The target was an archaeal MobA-like NTP transferase domain-containing protein.

Target sequence: MTTVLLLAGGESSRMGTDKAQMHGGVQRLQKVAKSCGIKDIIVLCGEQERRSMFQGKVWSDPPFCNNLSEVIQWAFKEIDGPIQMICCDAFQLEVDGLQQLLLSKGAVPLDEQRIRQPLLANCPEGFELGESDGSVASLFSHLPSLDMGSKANQMKNFNLPSDDSFQ

Starting binder sequence: SMSDAEIDALASRHAAKYIDWVEDMRRHDPEAGGAPVGNATEEERAAWLDDRLRRYLRGKVTERDFEQIIRLVLQKLREHRQ

The predicted pose of the binder on its target:
């Protein structure tokens, strides 16, 4: 019923490190989702050549998208029913944290620093993306924040500083 | 501004890029019946493409060429579908 949309597209790392391959990679997150009873997992691999890195149902980014927000907008039109987002650099995400998020019936989780993590958004049946300003955050701005309590550490996004200096 | 030949070439290249992507997706989805992915209608996909091409090409070509390119891309995609 709920589809997990697992974001594994990535920018090339000048250090040769691919976040989709770190800490058990996408495969670990697929197993976490399956342990929560999720039957439909779609890996968004980014560029077409990255498809072979992953197992299961893999989609590549459609052409003519300028940013991740536009890819997510496309994916949401192609998926029916509730959607649970997972980013591949959610290195601390475990079954119990994901289960708590799946039970939320629509929310963006807060991490330990009480920062919204839209790439882990839980989107209920009939959810419509917010109007985009080009950011991913804008797509989910109308969803409430969810305090994850003892599981807040599992919502951490390990965005490495080298990626931010890329630009 | 672009010549008619340059416009047609650019539209063909973008249509080919989309077609290649659709065929790749269909090739790797063993349960696909005739749709490339998901449950979006053809009208929704066309509207999405029109919006994406408008955003993608904005500032890269003149407004006149822009409208012509978008129309040609969508036409070429319709002709590709059987």
């Amino acid at each position: 019923m709920t589809t997990v949309l697992l974001l594994a597209g990535g920018e090339s790392s000048r250090m040769g490190t691919d976040k989709a391959q770190m800490h058990g990679g996408v495969q670990r997150l697929q197993k976490v989702a399956k342990s929560c009873g999720i039957k439909d997992i779609i890996v968004l691999c980014g560029e077409q050549e990255r498809r072979s890195m992953f197992q299961g149902k893999v989609w590549s980014d459609p052409p003519f998208c300028n940013n991740l927000s536009e890819v997510i907008q496309w994916a949401f039109k192609e998926i029916d029913g509730p959607i649970q987002m997972i980013c591949c650099d959610a290195f601390q995400l475990e079954v119990d944290g994901l289960q708590q998020l799946l039970l939320s019936k629509g929310a963006v989780p807060l991490d330990e620093q009480r920062i919204r993590q839209p790439l882990l958004a839980n989107c209920p049946e009939g959810f419509e993306l917010g109007e985009s300003d080009g950011s991913v955050a804008s797509l989910f701005s109308h969803l409430p924040s969810l305090d994850m309590g003892s599981k807040a550490n599992q919502m951490k996004n390990f965005n490495l500083p080298s990626d931010d200096s890329f630009q | 501004s672009m010549s008619d030949a340059e416009i047609d070439a650019l539209a063909s290249r973008h249509a080919a890029k989309y077609i290649d992507w659709v065929e790749d997706m269909r090739r790797h989805d063993p349960e696909a019946g005739g749709a490339p992915v998901g449950n979006a209608t053809e009208e929704e996909r066309a509207a999405w493409l029109d919006d994406r091409l408008r955003r993608y090409l904005r500032g890269k070509v003149t407004e006149r060429d822009f409208e012509q390119i978008i129309r040609l891309v969508l036409q070429k995609l319709r002709e590709h579908r059987q």

All structures and binding changes described here were predicted by computation, not observed in experiments.

D20S+A35L on the binder raised predicted binding above that of the starting design, the first template. Ser20, like the aspartate it replaced, only grazed target Gln48, while the loop residue Leu35 brushed target Trp74 and Glu78, where alanine had made no lasting contact. Elsewhere, binder Asp29 gained a salt bridge to target Lys57, but binder Arg45 lost one to target Glu78. These mixed changes did not clearly explain the gain. The mutant became the template.

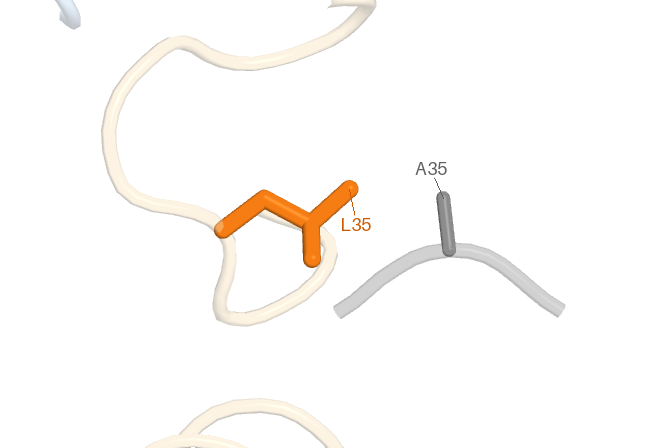
The A35L swap, with the old binder overlaid on the new pose and no target residue near enough to draw; close-ups show old side chains in gray, new ones in orange and target residues in blue. Dashes in these pictures mark polar contacts in a single prediction; the text follows the consensus of the predictions, so the two can differ.

The W21I+H28W form of the binder was predicted to grip the target far less tightly and could not be placed reliably. In the first helix, Trp21 had hydrogen-bonded to target Ser60 and Asp61 and lain against Pro62, Pro63 and Trp74, while His28 had rested on target Arg51. Isoleucine has neither the broad ring nor the hydrogen-bond donor of tryptophan, although added bulk at position 28 may also have mattered.

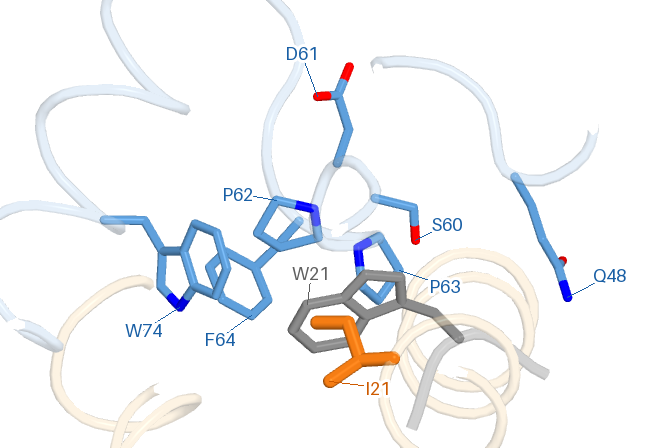
The W21I swap beside target Ser60, Asp61, Pro62, Pro63 and Trp74.

There was reason to expect stronger binding from D29N+P36Q+Y56N. In the second helix, Tyr56 had leaned on target Phe64, whereas Asn56 hydrogen-bonded to that residue's backbone and to target Asn66. Asn29 traded contacts with target Lys57 and Trp59 for a hydrogen bond to the Val58 backbone, and Gln36 lost proline's faint touch on target Trp74. The backbone of binder Asn39 and Ala40 also gained hydrogen bonds to target Glu78. Better polar pairing may have helped, and all three swaps entered the template.

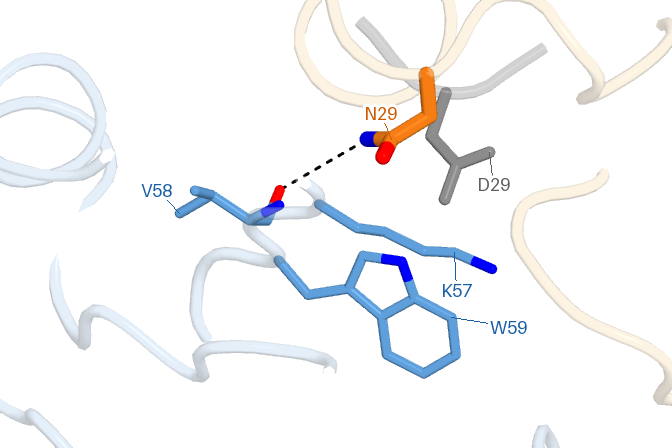
The D29N swap beside target Lys57, Val58 and Trp59.

E31D+N56Y, in short, was predicted to bind less well than the template. Neither acid at loop position 31 held a contact. Restoring Tyr56 replaced the hydrogen bonds to target Phe64 and Asn66 with simple packing against Phe64, and the binder loop lost its new bonds to target Glu78. This suggested that a small amide suited position 56 better than a ring.

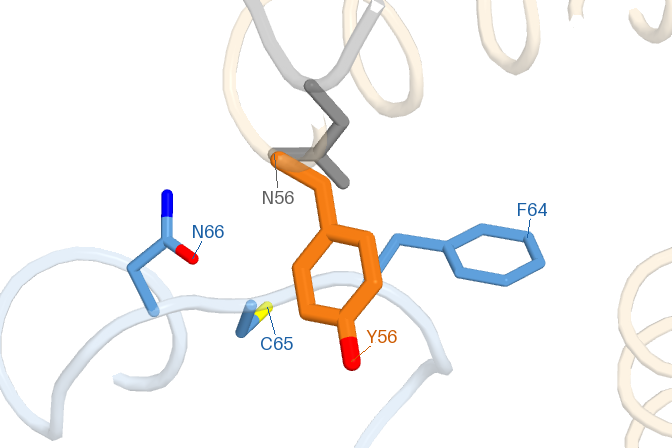
The N56Y swap beside target Phe64, Cys65 and Asn66.

Computed binding for H14L+M25E was essentially unaltered. Leu14 lay against target Phe64 as histidine had. Glu25 gave up methionine's contact with target Trp59 for a salt bridge to Arg51 and hydrogen bonds to Ser60, while binder Trp21 lost its bond to the Ser60 backbone. The new polar contacts may only have offset those lost, and the template was retained.

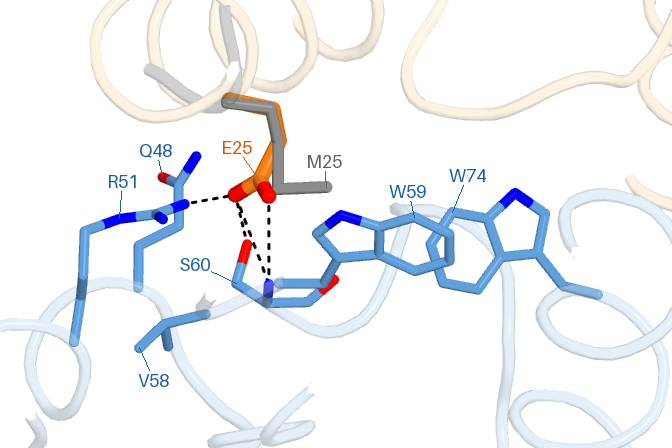
The M25E swap beside target Arg51, Trp59 and Ser60.

A40Q+L49Y on the binder lowered predicted binding sharply. Gln40 lacked alanine's backbone hydrogen bond to target Glu78, and binder Asn39 and Arg45 lost bonds to the same glutamate. Tyr49 still met target Phe64, as leucine had, but binder Trp48 parted from target Trp74. Either larger side chain may have displaced the binder from this patch.

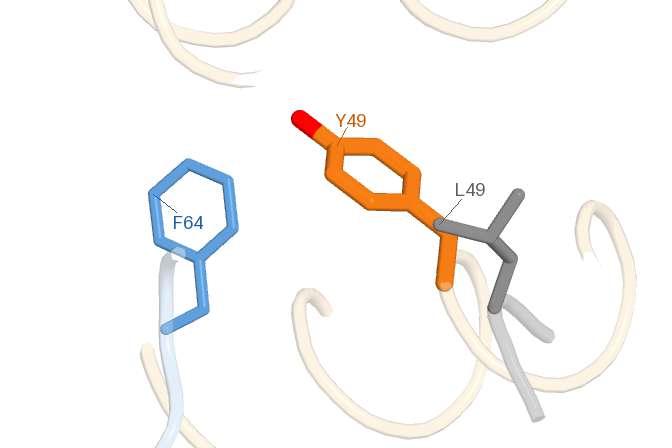
The L49Y swap beside target Phe64.

The D24E+M25L+N39P form was predicted to hold the target much more loosely, with no dependable bound arrangement. Asp24 had contacted target Gln48, Met25 target Trp59, and Asn39 target Glu78 and Asp80. Proline lacks both a backbone NH and a side-chain amide, making it a plausible cause, although the two helix swaps were not tested separately.

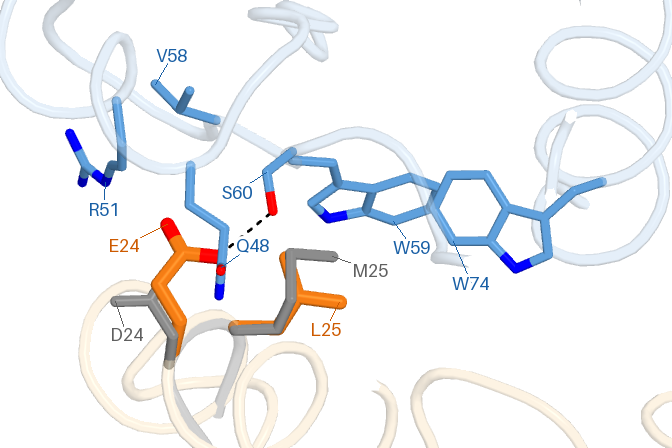
The D24E and M25L swaps beside target Gln48, Arg51 and Trp59.

M25E+A40I+L53H was expected to make binding far weaker, and its position on the target was uncertain. Met25, Ala40 and Leu53 had engaged target Trp59, Glu78 and Phe64, respectively. Because M25E had been tolerated alongside H14L, suspicion fell on the branched isoleucine in the loop or the polar histidine facing the phenyl ring.

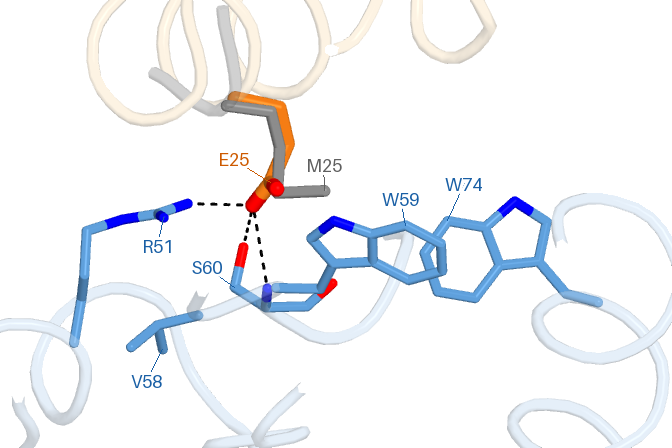
The M25E swap beside target Arg51, Trp59 and Ser60.

For Y18W+L49A+R52K, the short verdict was much worse predicted binding. Trp18 kept tyrosine's contacts with target Pro63 and Phe64, but Ala49 no longer reached Phe64. Lys52 hydrogen-bonded to target Pro63 and Asn66 instead of forming arginine's salt bridge to Glu70, so keeping the charge did not preserve the pairing. Binder His14 and Lys17 also left Phe64, suggesting that the enclosure around this ring had loosened.

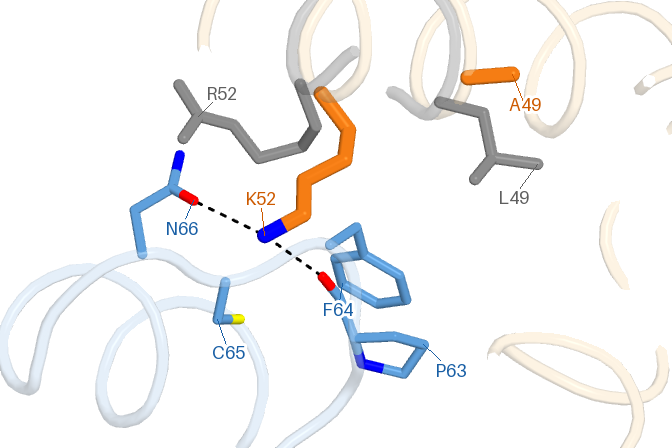
The R52K and L49A swaps beside target Pro63, Phe64 and Asn66, with the old binder overlaid on the new pose.

Computation gave much weaker binding for K17F+N56I. Lys17 had lain along target Pro63 and Phe64, whereas Phe17 met only Pro63. Ile56 could not reproduce asparagine's hydrogen bonds to target Phe64 and Asn66 and made no stable contact. Binder His14 and Leu49 lost Phe64 as well, so the added hydrophobicity did not improve packing around it.

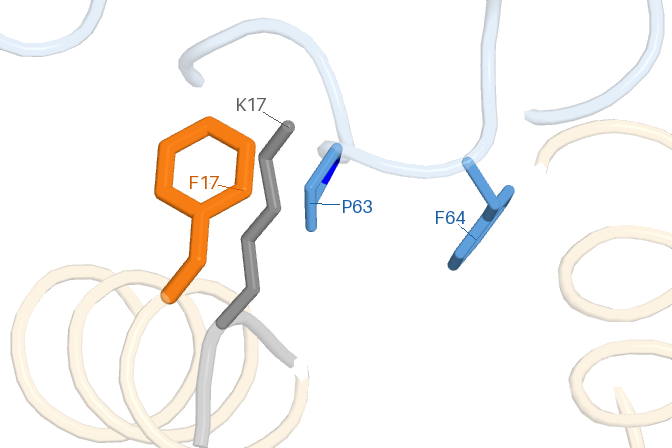
The K17F swap beside target Pro63 and Phe64.

With H28N+L53Y on the binder, predicted binding fell steeply. Asn28 preserved histidine's contact with target Arg51 and added a hydrogen bond. Tyr53, however, lost leucine's contact with target Phe64, and binder His14 and Lys17 also disengaged from that ring. Tyrosine may have been too large for the space that leucine filled.

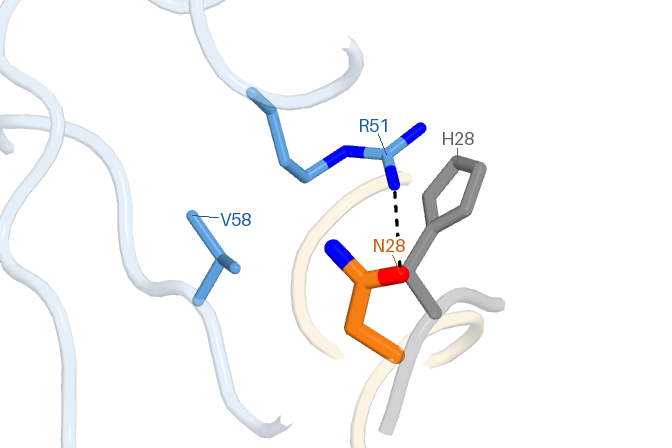
The H28N swap beside target Arg51 and Val58.

The N29Y+R45F form gripped the target far less tightly in the prediction. Tyr29 kept asparagine's hydrogen bond to the target Val58 backbone, added one to Gly56 and spread over Lys57 to Trp59. Phe45 could not replace arginine's salt bridge to target Glu78, and binder Asn39 and Ala40 lost backbone bonds to that residue. Their combined loss may have outweighed the gains, since the first mutant had improved despite losing the same salt bridge.

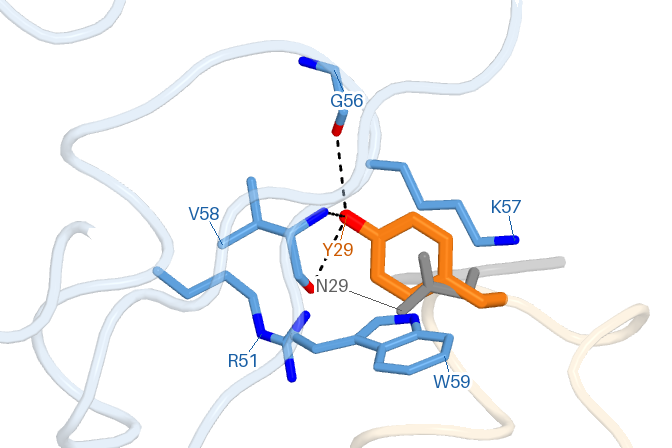
The N29Y swap beside target Gly56, Lys57, Val58 and Trp59.

There was reason to expect far weaker binding from S20P+H28W, for which no trustworthy complex emerged. Ser20 had only skimmed target Gln48, but proline there could have distorted the helix just before binder Trp21. Tryptophan again replaced the histidine resting on target Arg51. Both mutants carrying H28W fared poorly, though each included another potentially disruptive swap.

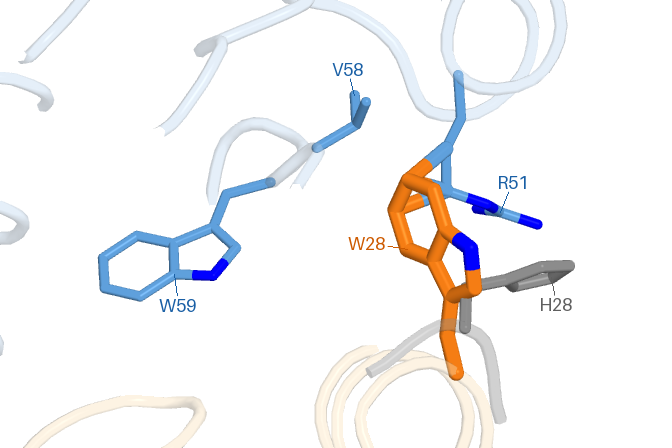
The H28W swap beside target Arg51, Val58 and Trp59.

In brief, Y18H+E31R+R52I was predicted to bind much worse. His18 kept tyrosine's contact with target Phe64 but not with Pro63. Ile52 also remained against Phe64 but lost the salt bridge to target Glu70. Arg31 brought a positive charge near target Lys57, where glutamate had made no contact. Reduced packing, a lost ion pair and repulsion could each have contributed.

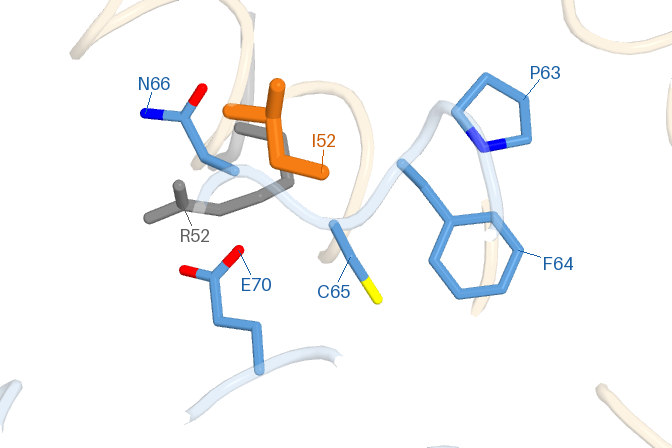
The R52I swap beside target Phe64, Asn66 and Glu70, with the old binder overlaid on the new pose.

Computed binding for Y18H+V37S was much weaker. His18 scarcely reached target Pro63 and Phe64, and Ser37 exchanged valine's packing against target Trp59 for a glancing contact with Glu78. Binder Asn39 and Ala40 lost backbone bonds to Glu78, and Asn56 lost its bond to Phe64. Both swaps put more polar residues against nonpolar surfaces, which probably suited them poorly.

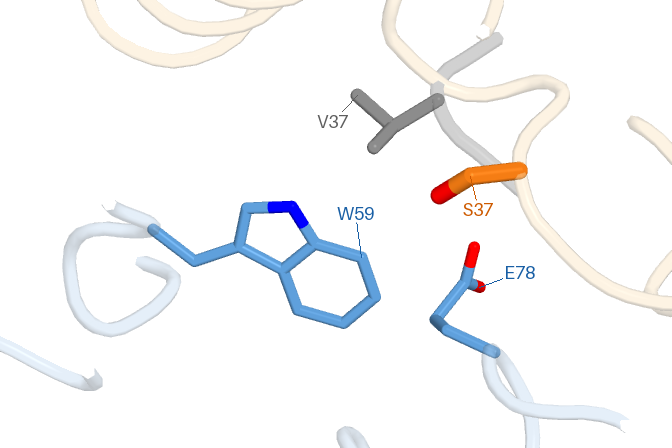
The V37S swap beside target Trp59 and Glu78, with the old binder overlaid on the new pose.

N29D+R52S on the binder brought predicted binding down. Asp29 regained its salt bridge to target Lys57 and hydrogen bond to Trp59 in place of the bond to Val58. Ser52 still touched target Phe64 but lacked the salt bridge to Glu70, and several binder bonds to target Glu78 disappeared. Lysine, isoleucine and serine at position 52 had thus all lost the Glu70 pairing in poorer mutants, suggesting a need for arginine.

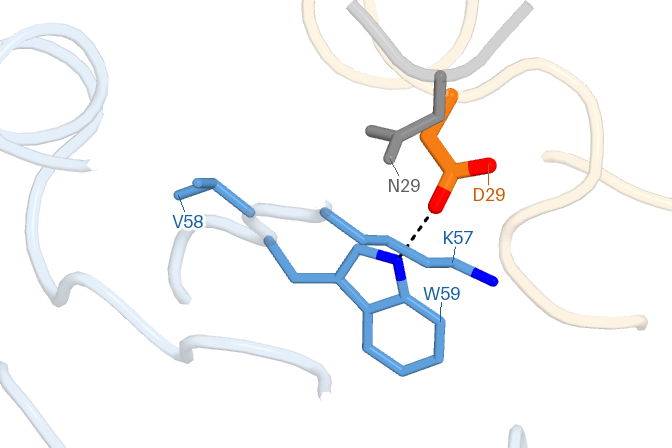
The N29D swap beside target Lys57, Val58 and Trp59.

The K17W+M25W form was expected to grip the target far less tightly, and its placement was unreliable. Lys17 had lain against target Pro63 and Phe64, and Met25 against target Trp59. Replacing these flexible chains with rigid, bulky rings on either side of binder Trp21 may have kept the helix from seating.

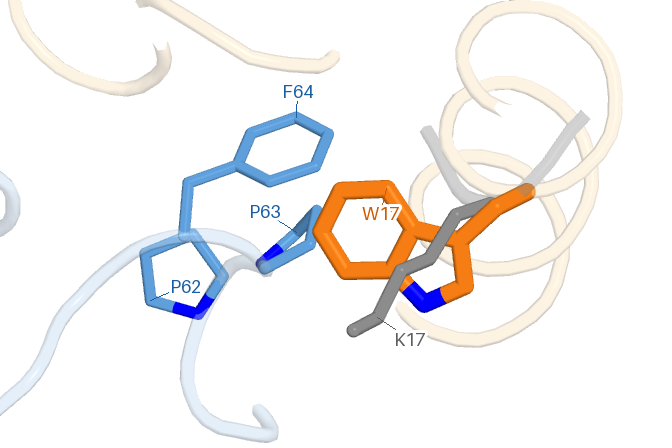
The K17W swap beside target Pro62, Pro63 and Phe64, with the mutant overlaid on the template's pose.

E31D+Q36G was expected to make binding stronger. Neither loop position held a persistent target contact before or after, although binder Ala40 now also nestled against target Glu78. Glycine may have let the loop settle more favorably, but the contacts did not establish a cause. Both swaps were adopted.

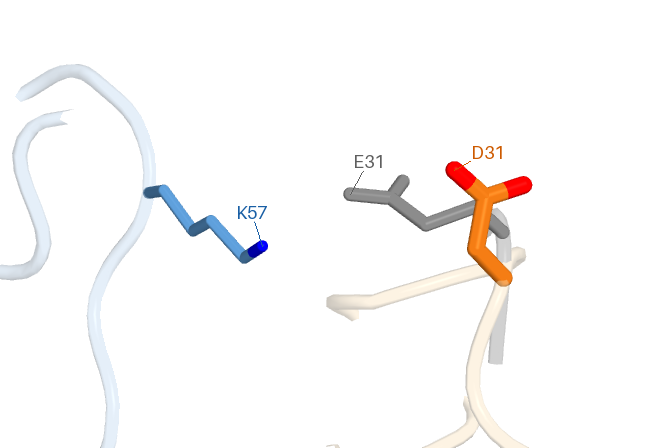
The E31D swap beside target Lys57.

This mutant was the best overall, with a confidently modelled interface and far better predicted binding than the starting design, from which it differed by D20S+D29N+E31D+A35L+P36G+Y56N.

Final binder sequence: SMSDAEIDALASRHAAKYISWVEDMRRHNPDAGGLGVGNATEEERAAWLDDRLRRNLRGKVTERDFEQIIRLVLQKLREHRQ

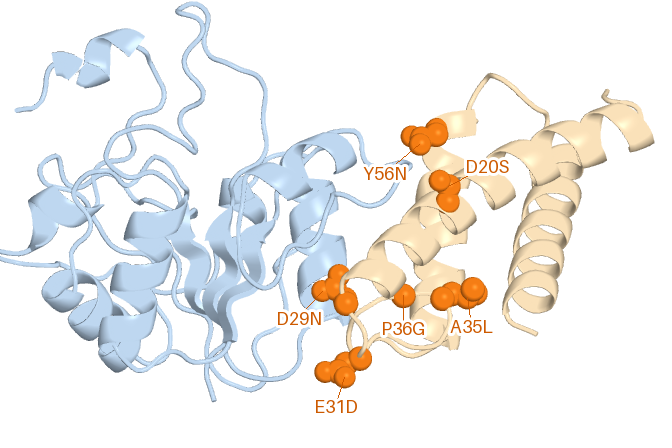
The final complex, with the target in pale blue, the binder in pale orange and side chains that differ from the start as orange spheres.

Taken together, the predictions favored a binder that enclosed target Pro63 and Phe64 with flexible Lys17, aromatic Tyr18, medium-sized aliphatic Leu49 and Leu53, and histidine or leucine at position 14. Binder Trp21 supplied packing and hydrogen bonds along target Ser60 to Pro63 and shared target Trp74 with binder Trp48, while nonpolar Met25 and Val37 covered target Trp59. Around this core, the favored polar partners were binder Arg52 for target Glu70, Asn56 for the target Phe64 backbone and Asn66, and Asp24 and His28 for target Arg51. Target Glu78 and Asp80 were best served by binder Arg45 and a Gly38-Asn39-Ala40 loop with small side chains and an available backbone.

The predictions disfavored bulky rings at binder positions 17, 25, 28, 49 and 53, larger residues at 40, proline at 20 or 39, histidine at 18, positive charge near target Lys57, and loss of Trp21, Arg45, Arg52 or Asn56. Because every mutant combined swaps, these single-position preferences remained inferences.